Researcher: The target is a DUF4926 domain-containing protein from Mycolicibacterium: MKASVNDSVELVVDVPGETQPWQIPKGTRGVVVEVFQHPVEGYAVDVSLPDASSSTEFRYDNVMLEPDQFIVVRSA

The starting binder is a nanobody: QLQLVESGGGLVQAGGSMRLSCAASGSISNYIMGWHRQAPGKQRELVAAILTRSTFYDDSVKGRFTISRDNTKNTVYLQMNSLKVEDTAVYYCARFRGFSGDPDYWGQGTQVTVSS

Computed backbone of the complex, before any changes:
Amino acid sequence: MKASVNDSVELVVDVPGETQPWQIPKGTRGVVVEVFQHPVEGYAVDVSLPDASSSTEFRYDNVMLEPDQFIVVRSA
Amino acid sequence: QLQLVESGGGLVQAGGSMRLSCAASGSISNYIMGWHRQAPGKQRELVAAILTRSTFYDDSVKGRFTISRDNTKNTVYLQMNSLKVEDTAVYYCARFRGFSGDPDYWGQGTQVTVSS
Repeated sequence: MKASVNDSVELVVDVPGETQPWQIPKGTRGVVVEVFQHPVEGYAVDVSLPDASSSTEFRYDNVMLEPDQFIVVRSA
Repeated sequence: QLQLVESGGGLVQAGGSMRLSCAASGSISNYIMGWHRQAPGKQRELVAAILTRSTFYDDSVKGRFTISRDNTKNTVYLQMNSLKVEDTAVYYCARFRGFSGDPDYWGQGTQVTVSS
């Protein structure tokens, strides 16, 4: 497996968001919350993005990534 | 509540081809989608799955079946080539729960019957 739960990761490509038709841009940082090997290798990653219109000034999403869509920036 | 509706099944001669479709009532873009099949008297088995680009195929269908998806149409496809009598089954579309690896939504199924 490329990453483990609680690792910090950075996207190396744009990915579509789950909750909105937004793109989650390359460079967005996130935390791995679940790891899958079957049926395909995948990673559920919690991301946060700046959003001045939000009450917290951030919007959040959870996206399913393949190994080649991110790099590990800090192992937990 | 997500609904999955399969179509495209029917009767086909061995060696023939058939394409199944699975229409989702909502977004599937961040989910693993799969096709399962169940032959009479057998357990339902995973045939193929797809995330964004990565795919899985059961050994019995590798090289003959192709899973694909079109997220703008919320649709998943199964192209079945070089069909064998052993491929006869009800084919179910499924969405996998992102955290458990088990499907959380199933279609009602479409019958595929391969005659010799």

Where does it sit?

Modeller: On a surface combining the target's nonpolar Phe36, Pro39, Val40 and Met64 with its acidic Glu18, Glu34 and Glu66. The binder's CDR1 loop reaches Glu18, CDR2 meets Glu66, and all three CDRs touch Pro39. Numbering is sequential along each chain, not an antibody scheme. All structures and binding changes here are computed predictions rather than laboratory measurements.

Researcher: Each trial is compared with the baseline, the best design so far. Is the binder's p.Tyr31His/p.Gly98Phe tolerated without loss of affinity?

Modeller: Yes, predicted affinity is about unchanged, and the baseline stays. Binder Tyr31 hydrogen-bonds to target Glu18, while Gly98 grazes target Phe36 and Met64. The variant cannot be placed reliably, so its contacts offer no explanation.

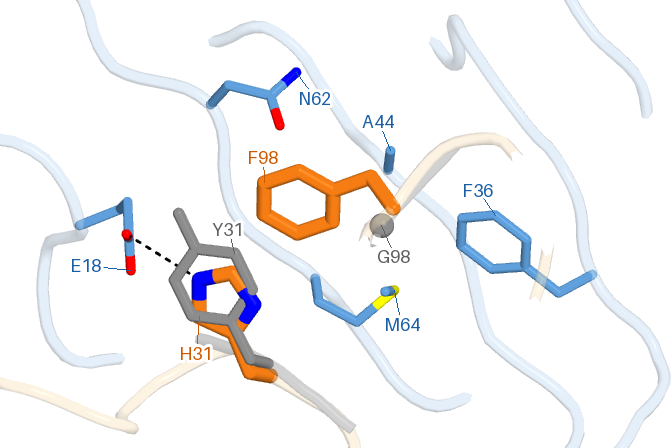
The p.Tyr31His/p.Gly98Phe mutations near target Glu18, Phe36 and Met64, with old side chains gray, new ones orange and target residues blue. The close-ups each come from a single predicted structure, whose polar contacts are dashed; the text follows the consensus of the predictions, so the two can differ.

Researcher: Is p.Gly101Trp worse at binding than the baseline?

Modeller: No, it is predicted to be equivalent, and is not kept. Binder Gly101 has no stable contact, whereas tryptophan lies against the target from Phe36 to Pro39. Extra contact alone need not help.

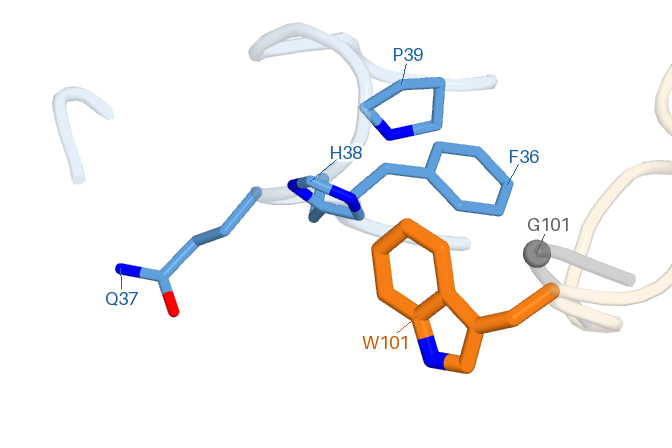
The p.Gly101Trp mutation with target Phe36, Gln37, His38 and Pro39.

Researcher: Tell me if p.Gly98Lys compromises binding.

Modeller: It doesn't; it strengthens predicted binding and becomes the baseline. Where glycine hardly reached the target, lysine forms a salt bridge with Glu18, hydrogen-bonds to the Asn62 backbone and rests on Met64. A long, positively tipped side chain plausibly suits this mix of acidic and nonpolar surface, outweighing a hydrogen bond lost between binder Thr52 and target Glu66.

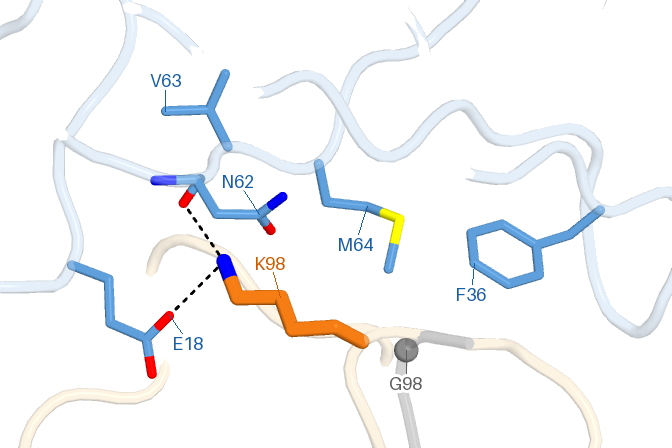
The p.Gly98Lys mutation with target Glu18, Asn62 and Met64.

Researcher: Does p.Lys98Pro leave affinity intact?

Modeller: No, predicted affinity drops sharply, so lysine stays. No dependable pose emerges. Proline cannot reproduce lysine's salt bridge or hydrogen bond, and its ring may also distort CDR3.

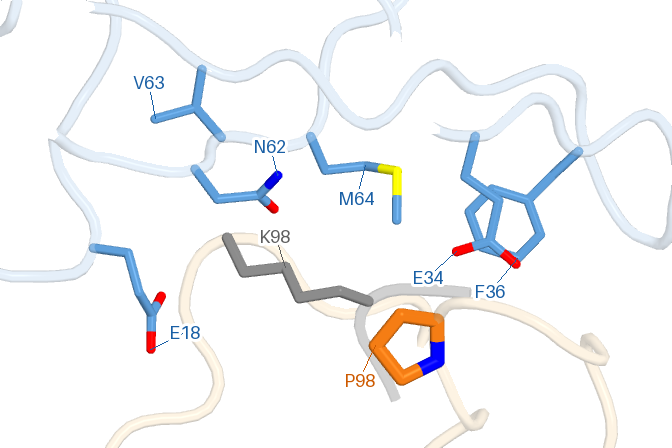
The p.Lys98Pro mutation with target Glu18, Asn62 and Met64.

Researcher: Compared with the baseline, does p.Ala49Val improve binding?

Modeller: No, modelled binding declines greatly, and the mutation is dropped. Binder Ala49 sits against target Pro39, and with valine the binder's placement becomes uncertain. There may be little room for more than a methyl group.

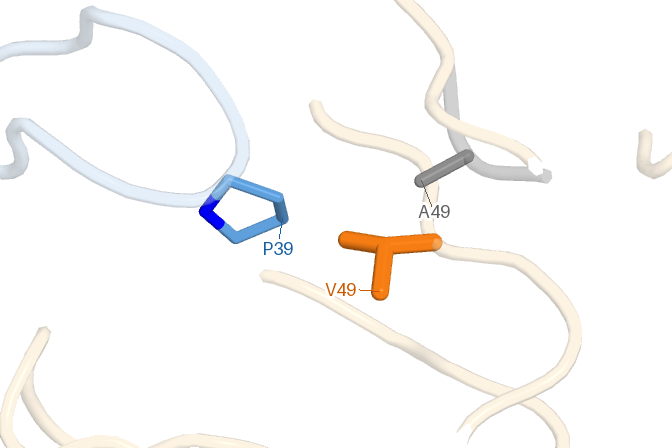
The p.Ala49Val mutation with target Pro39.

Researcher: Is p.Ser54Asn/p.Phe99Val a gain, a loss or neutral for binding?

Modeller: A predicted gain, and both mutations carry forward. Binder Asn54 keeps the backbone hydrogen bond to target Glu66 and leans on it, giving up serine's side-chain bond and contact with target Val40. Binder Phe99 lay against target Glu34, while valine only brushes Glu34 and Phe36. These contacts do not explain the gain, and neither mutation can be credited alone.

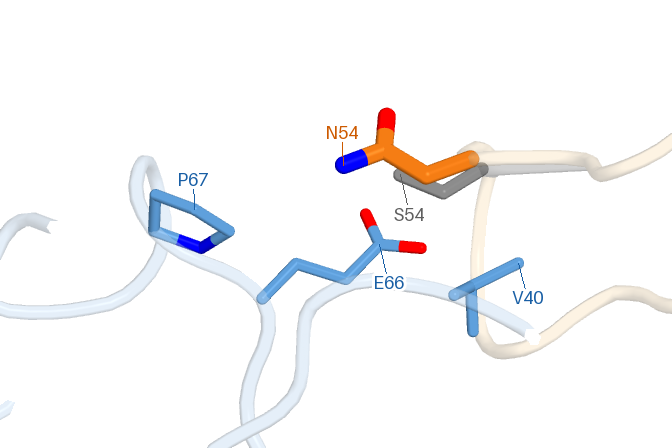
The p.Ser54Asn mutation with target Val40, Glu66 and Pro67.

Researcher: Is p.Asn30Phe/p.Thr52His/p.Asn54Phe tolerated without loss of affinity?

Modeller: No, much of the predicted affinity is lost, and the baseline stands. Binder Asn30 hydrogen-bonds to the target backbone at Asn62 and Met64, which a phenyl ring cannot do. Binder Thr52 and Asn54 lie against target Glu66, where rings might crowd. Without a trustworthy pose, the cause stays open.

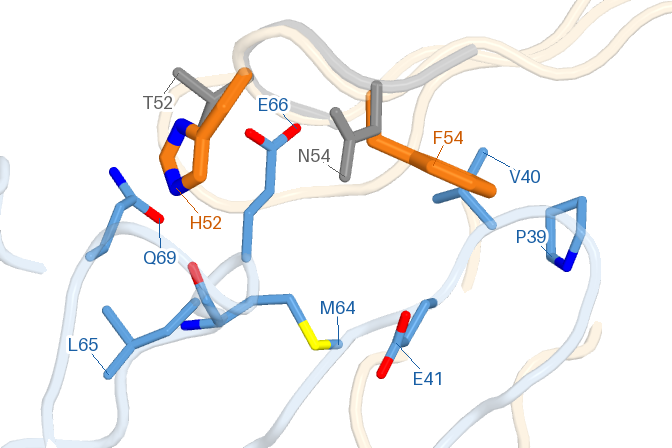
The p.Thr52His/p.Asn54Phe mutations overlaid on the earlier design's pose, with target Val40, Glu66 and Gln69.

Researcher: Is p.Ser29Met/p.Ile32Tyr/p.Thr52Arg worse at binding than the baseline?

Modeller: Yes, it is predicted to be far worse and is discarded. In the baseline, binder Ser29 touches target Pro16, Ile32 meets target Pro39 and Val40, and Thr52 meets target Glu66. Each replacement is larger, but the variant's position is unresolved and none can be singled out.

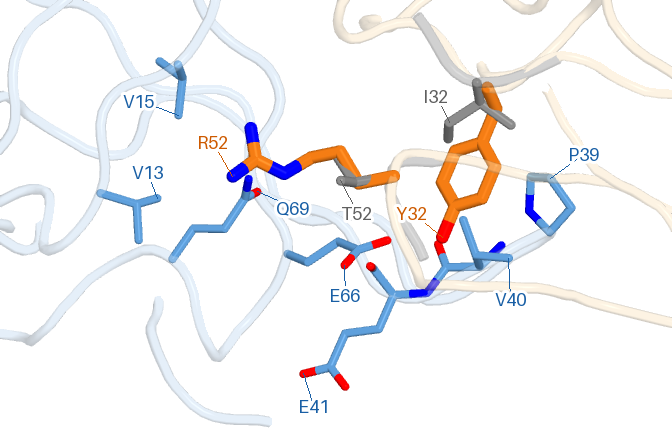
The p.Ile32Tyr/p.Thr52Arg mutations overlaid on the earlier design's pose, with target Pro39, Val40 and Glu66.

Researcher: Tell me if p.Thr52Val/p.Arg53Ser/p.Phe56Ile compromises binding.

Modeller: Yes, computed binding is weaker, so nothing is kept. Binder positions 52 and 53 retain their backbone bonds to target Glu66, and Ile56 touches target Val40 as well as Pro39. Ser53 trades arginine's salt bridge with target Asp68 for a hydrogen bond to Glu66. Losing that charge may matter, but binder Asn30 and Lys98 also gain hydrogen bonds, so the contacts give no clear explanation.

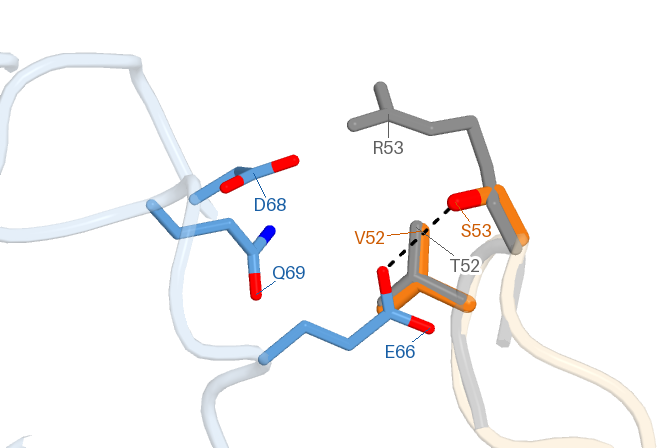
The p.Thr52Val/p.Arg53Ser mutations with target Glu66, Asp68 and Gln69.

Researcher: Does p.Ser29Asn/p.Ala49Tyr leave affinity intact?

Modeller: No, expected affinity falls steeply, and the baseline holds. The original residues touch target Pro16 and Pro39 respectively, and the variant has no reliable placement. Crowding at binder position 49 would fit the valine result, though the other mutation may contribute.

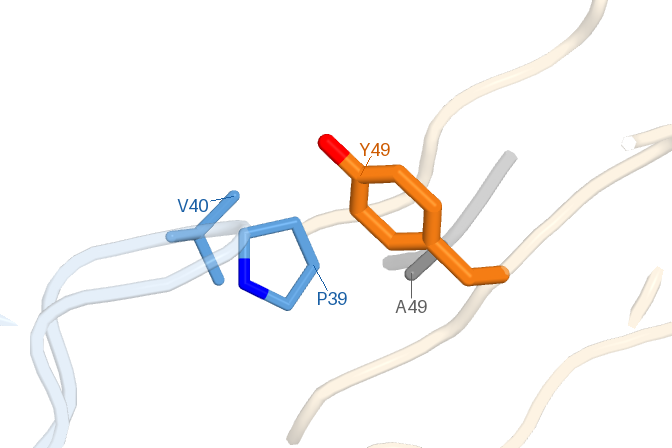
The p.Ala49Tyr mutation with target Pro39 and Val40.

Researcher: Compared with the baseline, does p.Ile32Phe/p.Thr52Ile/p.Lys98Ala improve binding?

Modeller: Yes, predicted binding improves greatly, making this the baseline. Binder Phe32 keeps isoleucine's contacts with target Pro39 and Val40 and adds Phe36 and Met64. Binder Ile52 keeps the backbone bond to target Glu66 and extends to Gln69. Binder Asn30 gains hydrogen bonds to target Glu18 and the backbone of Pro16 and Gly17.

Meanwhile, binder Ala98 gives up lysine's contacts and only skims target Phe36, and binder Arg53 loses its bridge to target Asp68. Fuller nonpolar packing and the new hydrogen bonds may outweigh those salt bridges, although this trial cannot separate the mutations.

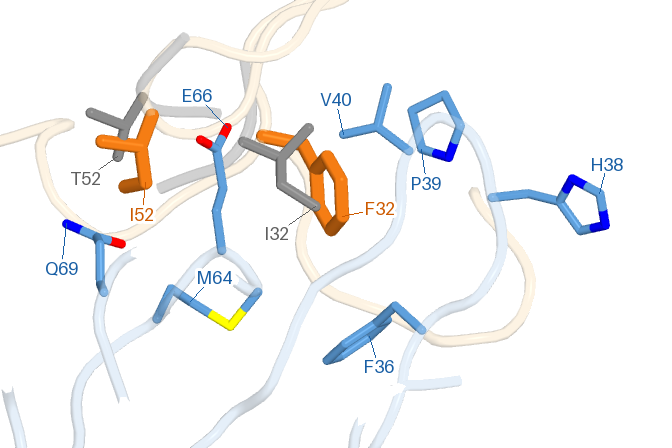
The p.Ile32Phe/p.Thr52Ile mutations with target Phe36, Pro39, Val40, Met64, Glu66 and Gln69.

Researcher: Label p.Phe32Thr as gain, loss or neutral for binding.

Modeller: A large predicted loss, so phenylalanine stays. Threonine touches only Pro39 of the target's nonpolar patch. Binder Ser29 also leaves target Pro16, and binder Asn30 loses its bonds to the Pro16 and Gly17 backbone. This single mutation suggests that the ring both covers the patch and helps position CDR1.

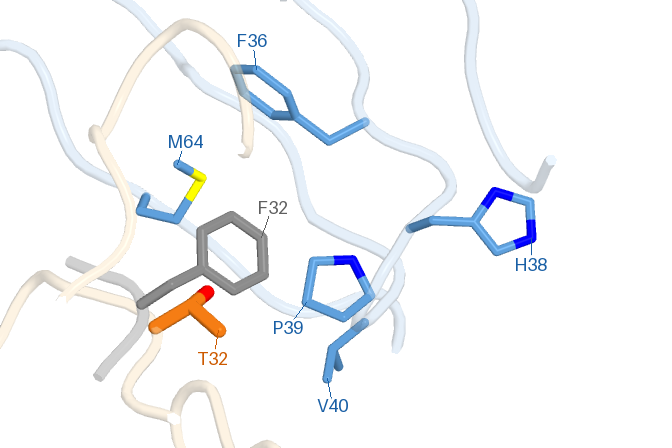
The p.Phe32Thr mutation with target Phe36, Pro39, Val40 and Met64.

Researcher: Is p.Phe32Val/p.Ala49Val tolerated without loss of affinity?

Modeller: No, modelled affinity is far lower, and both are dropped. Binder Val32 merely grazes target Val40, while Val49 still meets target Pro39. Restoring the bridge from binder Arg53 to target Asp68 does not compensate. Both positions have proved sensitive alone, so either mutation could be responsible.

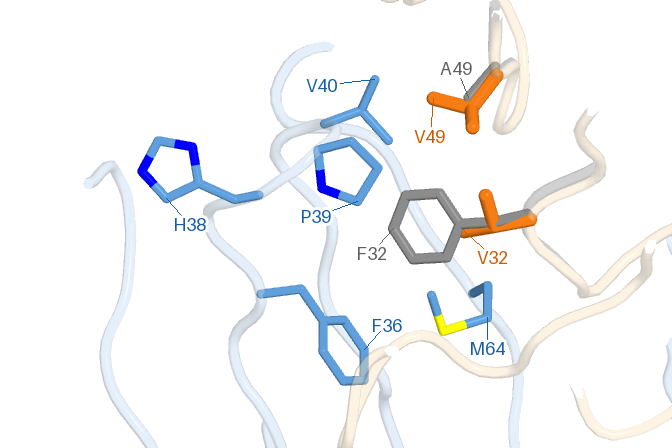
The p.Phe32Val/p.Ala49Val mutations with target Phe36, Pro39, Val40 and Met64.

Researcher: Is p.Phe32Ile/p.Val99Phe worse at binding than the baseline?

Modeller: Yes, far worse in the prediction, so neither reversion stays. Binder Ile32 reaches target Pro39, Val40 and Met64 but misses Phe36, and CDR1 loses target Pro16 and Gly17. Binder Phe99 gains a backbone bond to target Glu34 but lacks the Phe36 contact that valine makes in this baseline. Reduced packing on Phe36 is a plausible contributor.

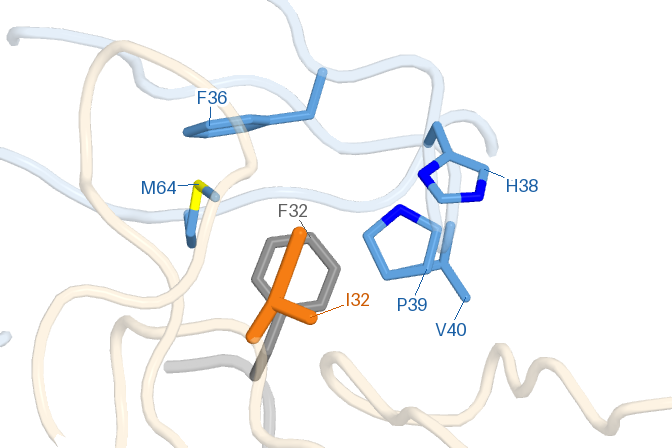
The p.Phe32Ile mutation with target Phe36, Pro39, Val40 and Met64.

Researcher: Tell me if p.Ala49Leu/p.Leu51Phe/p.Arg97Leu compromises binding.

Modeller: Yes, predicted binding is severely compromised, and the baseline remains. Binder Ala49 rests on target Pro39, Leu51 on target Met64 and Glu66, and Arg97 on target Met64 while hydrogen-bonding to Asn62. The variant's pose is uncertain, so crowding and the loss of that bond are only possible causes.

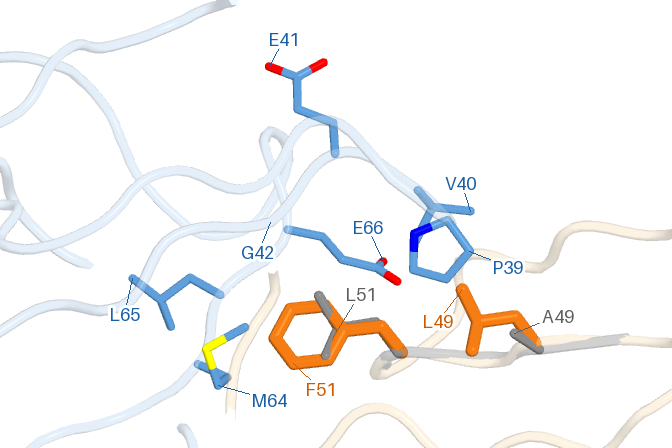
The p.Ala49Leu/p.Leu51Phe mutations overlaid on the earlier design's pose, with target Pro39, Met64 and Glu66.

Researcher: Does p.Phe32Arg/p.Asn54Ser/p.Val99Phe leave affinity intact?

Modeller: No, computed affinity drops heavily, and the variant is set aside. Its contacts cannot be assigned reliably. Arginine probably suits the target's nonpolar patch poorly, and the other mutations undo an earlier favorable pair beside target Glu66 and Glu34.

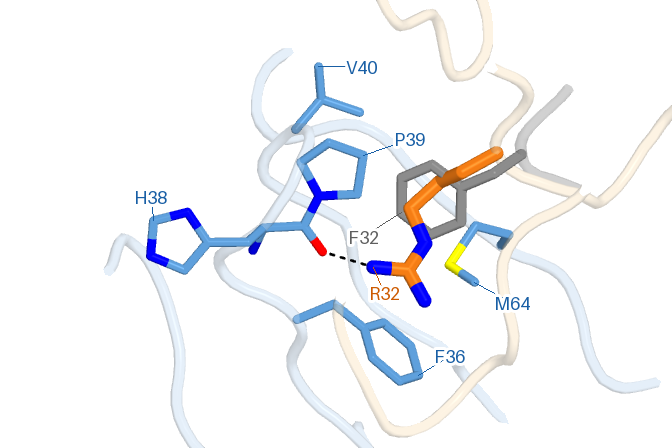
The p.Phe32Arg mutation with target Phe36, Pro39, Val40 and Met64.

Researcher: Compared with the baseline, does p.Tyr31Arg/p.Arg97Trp/p.Ala98Phe improve binding?

Modeller: No, predicted binding declines sharply, and none is kept. Binder Arg31 replaces a hydrogen bond to target Glu18 with a salt bridge, and Phe98 settles on target Met64. However, binder Trp97 loses arginine's hold on target Asn62 and Met64, and CDR1 loses target Pro16 and Gly17. Those losses may outweigh the additions.

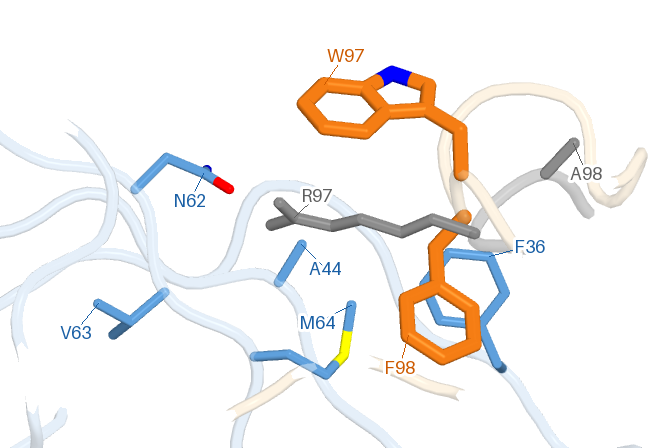
The p.Arg97Trp/p.Ala98Phe mutations with target Phe36, Asn62 and Met64.

Researcher: Is p.Phe32Asn/p.Leu51Ile/p.Arg53Pro a gain, a loss or neutral?

Modeller: A large loss in predicted binding, leaving the baseline unchanged. No clear pose emerges, but there are several suspects. Asparagine removes the ring from the target's nonpolar patch, isoleucine changes the shape against target Met64, and proline lacks the backbone NH needed to bond to target Glu66.

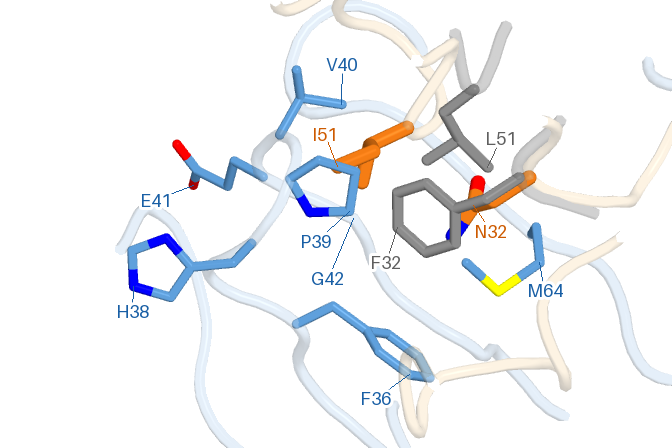
The p.Phe32Asn/p.Leu51Ile mutations overlaid on the earlier design's pose, with target Phe36, Pro39, Val40 and Met64.

Researcher: Is p.Ile52Thr tolerated without loss of affinity?

Modeller: No, predicted affinity falls greatly, so isoleucine stays. Threonine keeps the backbone bond to target Glu66 and adds a side-chain bond, but loses target Gln69. Binder Asn30 also loses its bond to target Gly17. Isoleucine's packing appears more valuable here than an extra hydrogen bond.

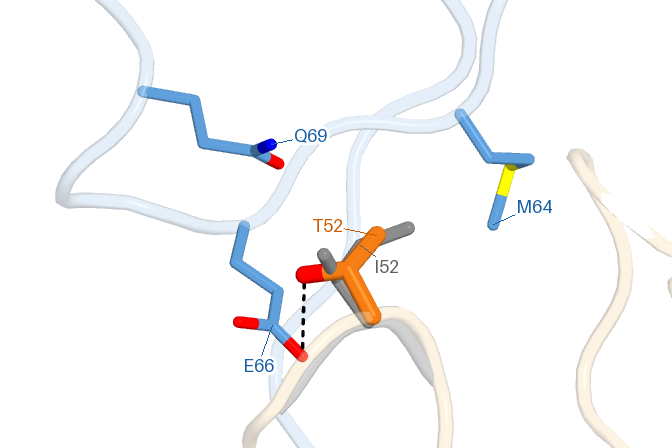
The p.Ile52Thr mutation with target Met64, Glu66 and Gln69.

Researcher: Which design is best overall?

Modeller: The one carrying p.Ile32Phe/p.Thr52Ile/p.Ser54Asn/p.Gly98Ala/p.Phe99Val. It is predicted to bind far better than the start, with a confidently modelled interface. Its sequence is: QLQLVESGGGLVQAGGSMRLSCAASGSISNYFMGWHRQAPGKQRELVAAILIRNTFYDDSVKGRFTISRDNTKNTVYLQMNSLKVEDTAVYYCARFRAVSGDPDYWGQGTQVTVSS

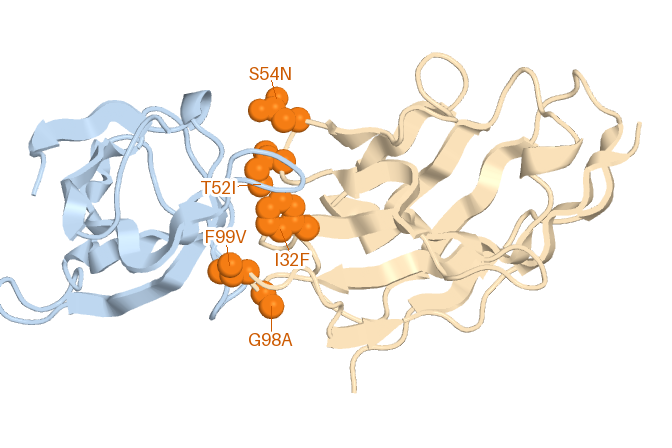
The whole final complex, with the target pale blue, the binder pale orange and side chains that differ from the start as orange spheres.

Researcher: What does this target want from a binder?

Modeller: The predictions most clearly favor phenylalanine at binder position 32, spanning target Phe36, Pro39, Val40 and Met64, and isoleucine at 52, against target Glu66 and Gln69. They also favor a small alanine at 49, facing target Pro39 alongside binder Phe56 and Phe96.

Other preferences rest on combined mutations and are less certain. They include polar Asn30 and Tyr31 bonding to target Glu18, Leu51 and Arg97 on target Met64, and Asn54 together with Val99. The binder backbone from 52 to 54 should stay free to bond to target Glu66. Lysine at 98 improves on glycine, but the best design does without its salt bridge.

The predictions argue against smaller or polar residues at binder position 32, added bulk at 49, threonine at 52 and proline at 98, and against giving up close packing merely to add a hydrogen bond or salt bridge.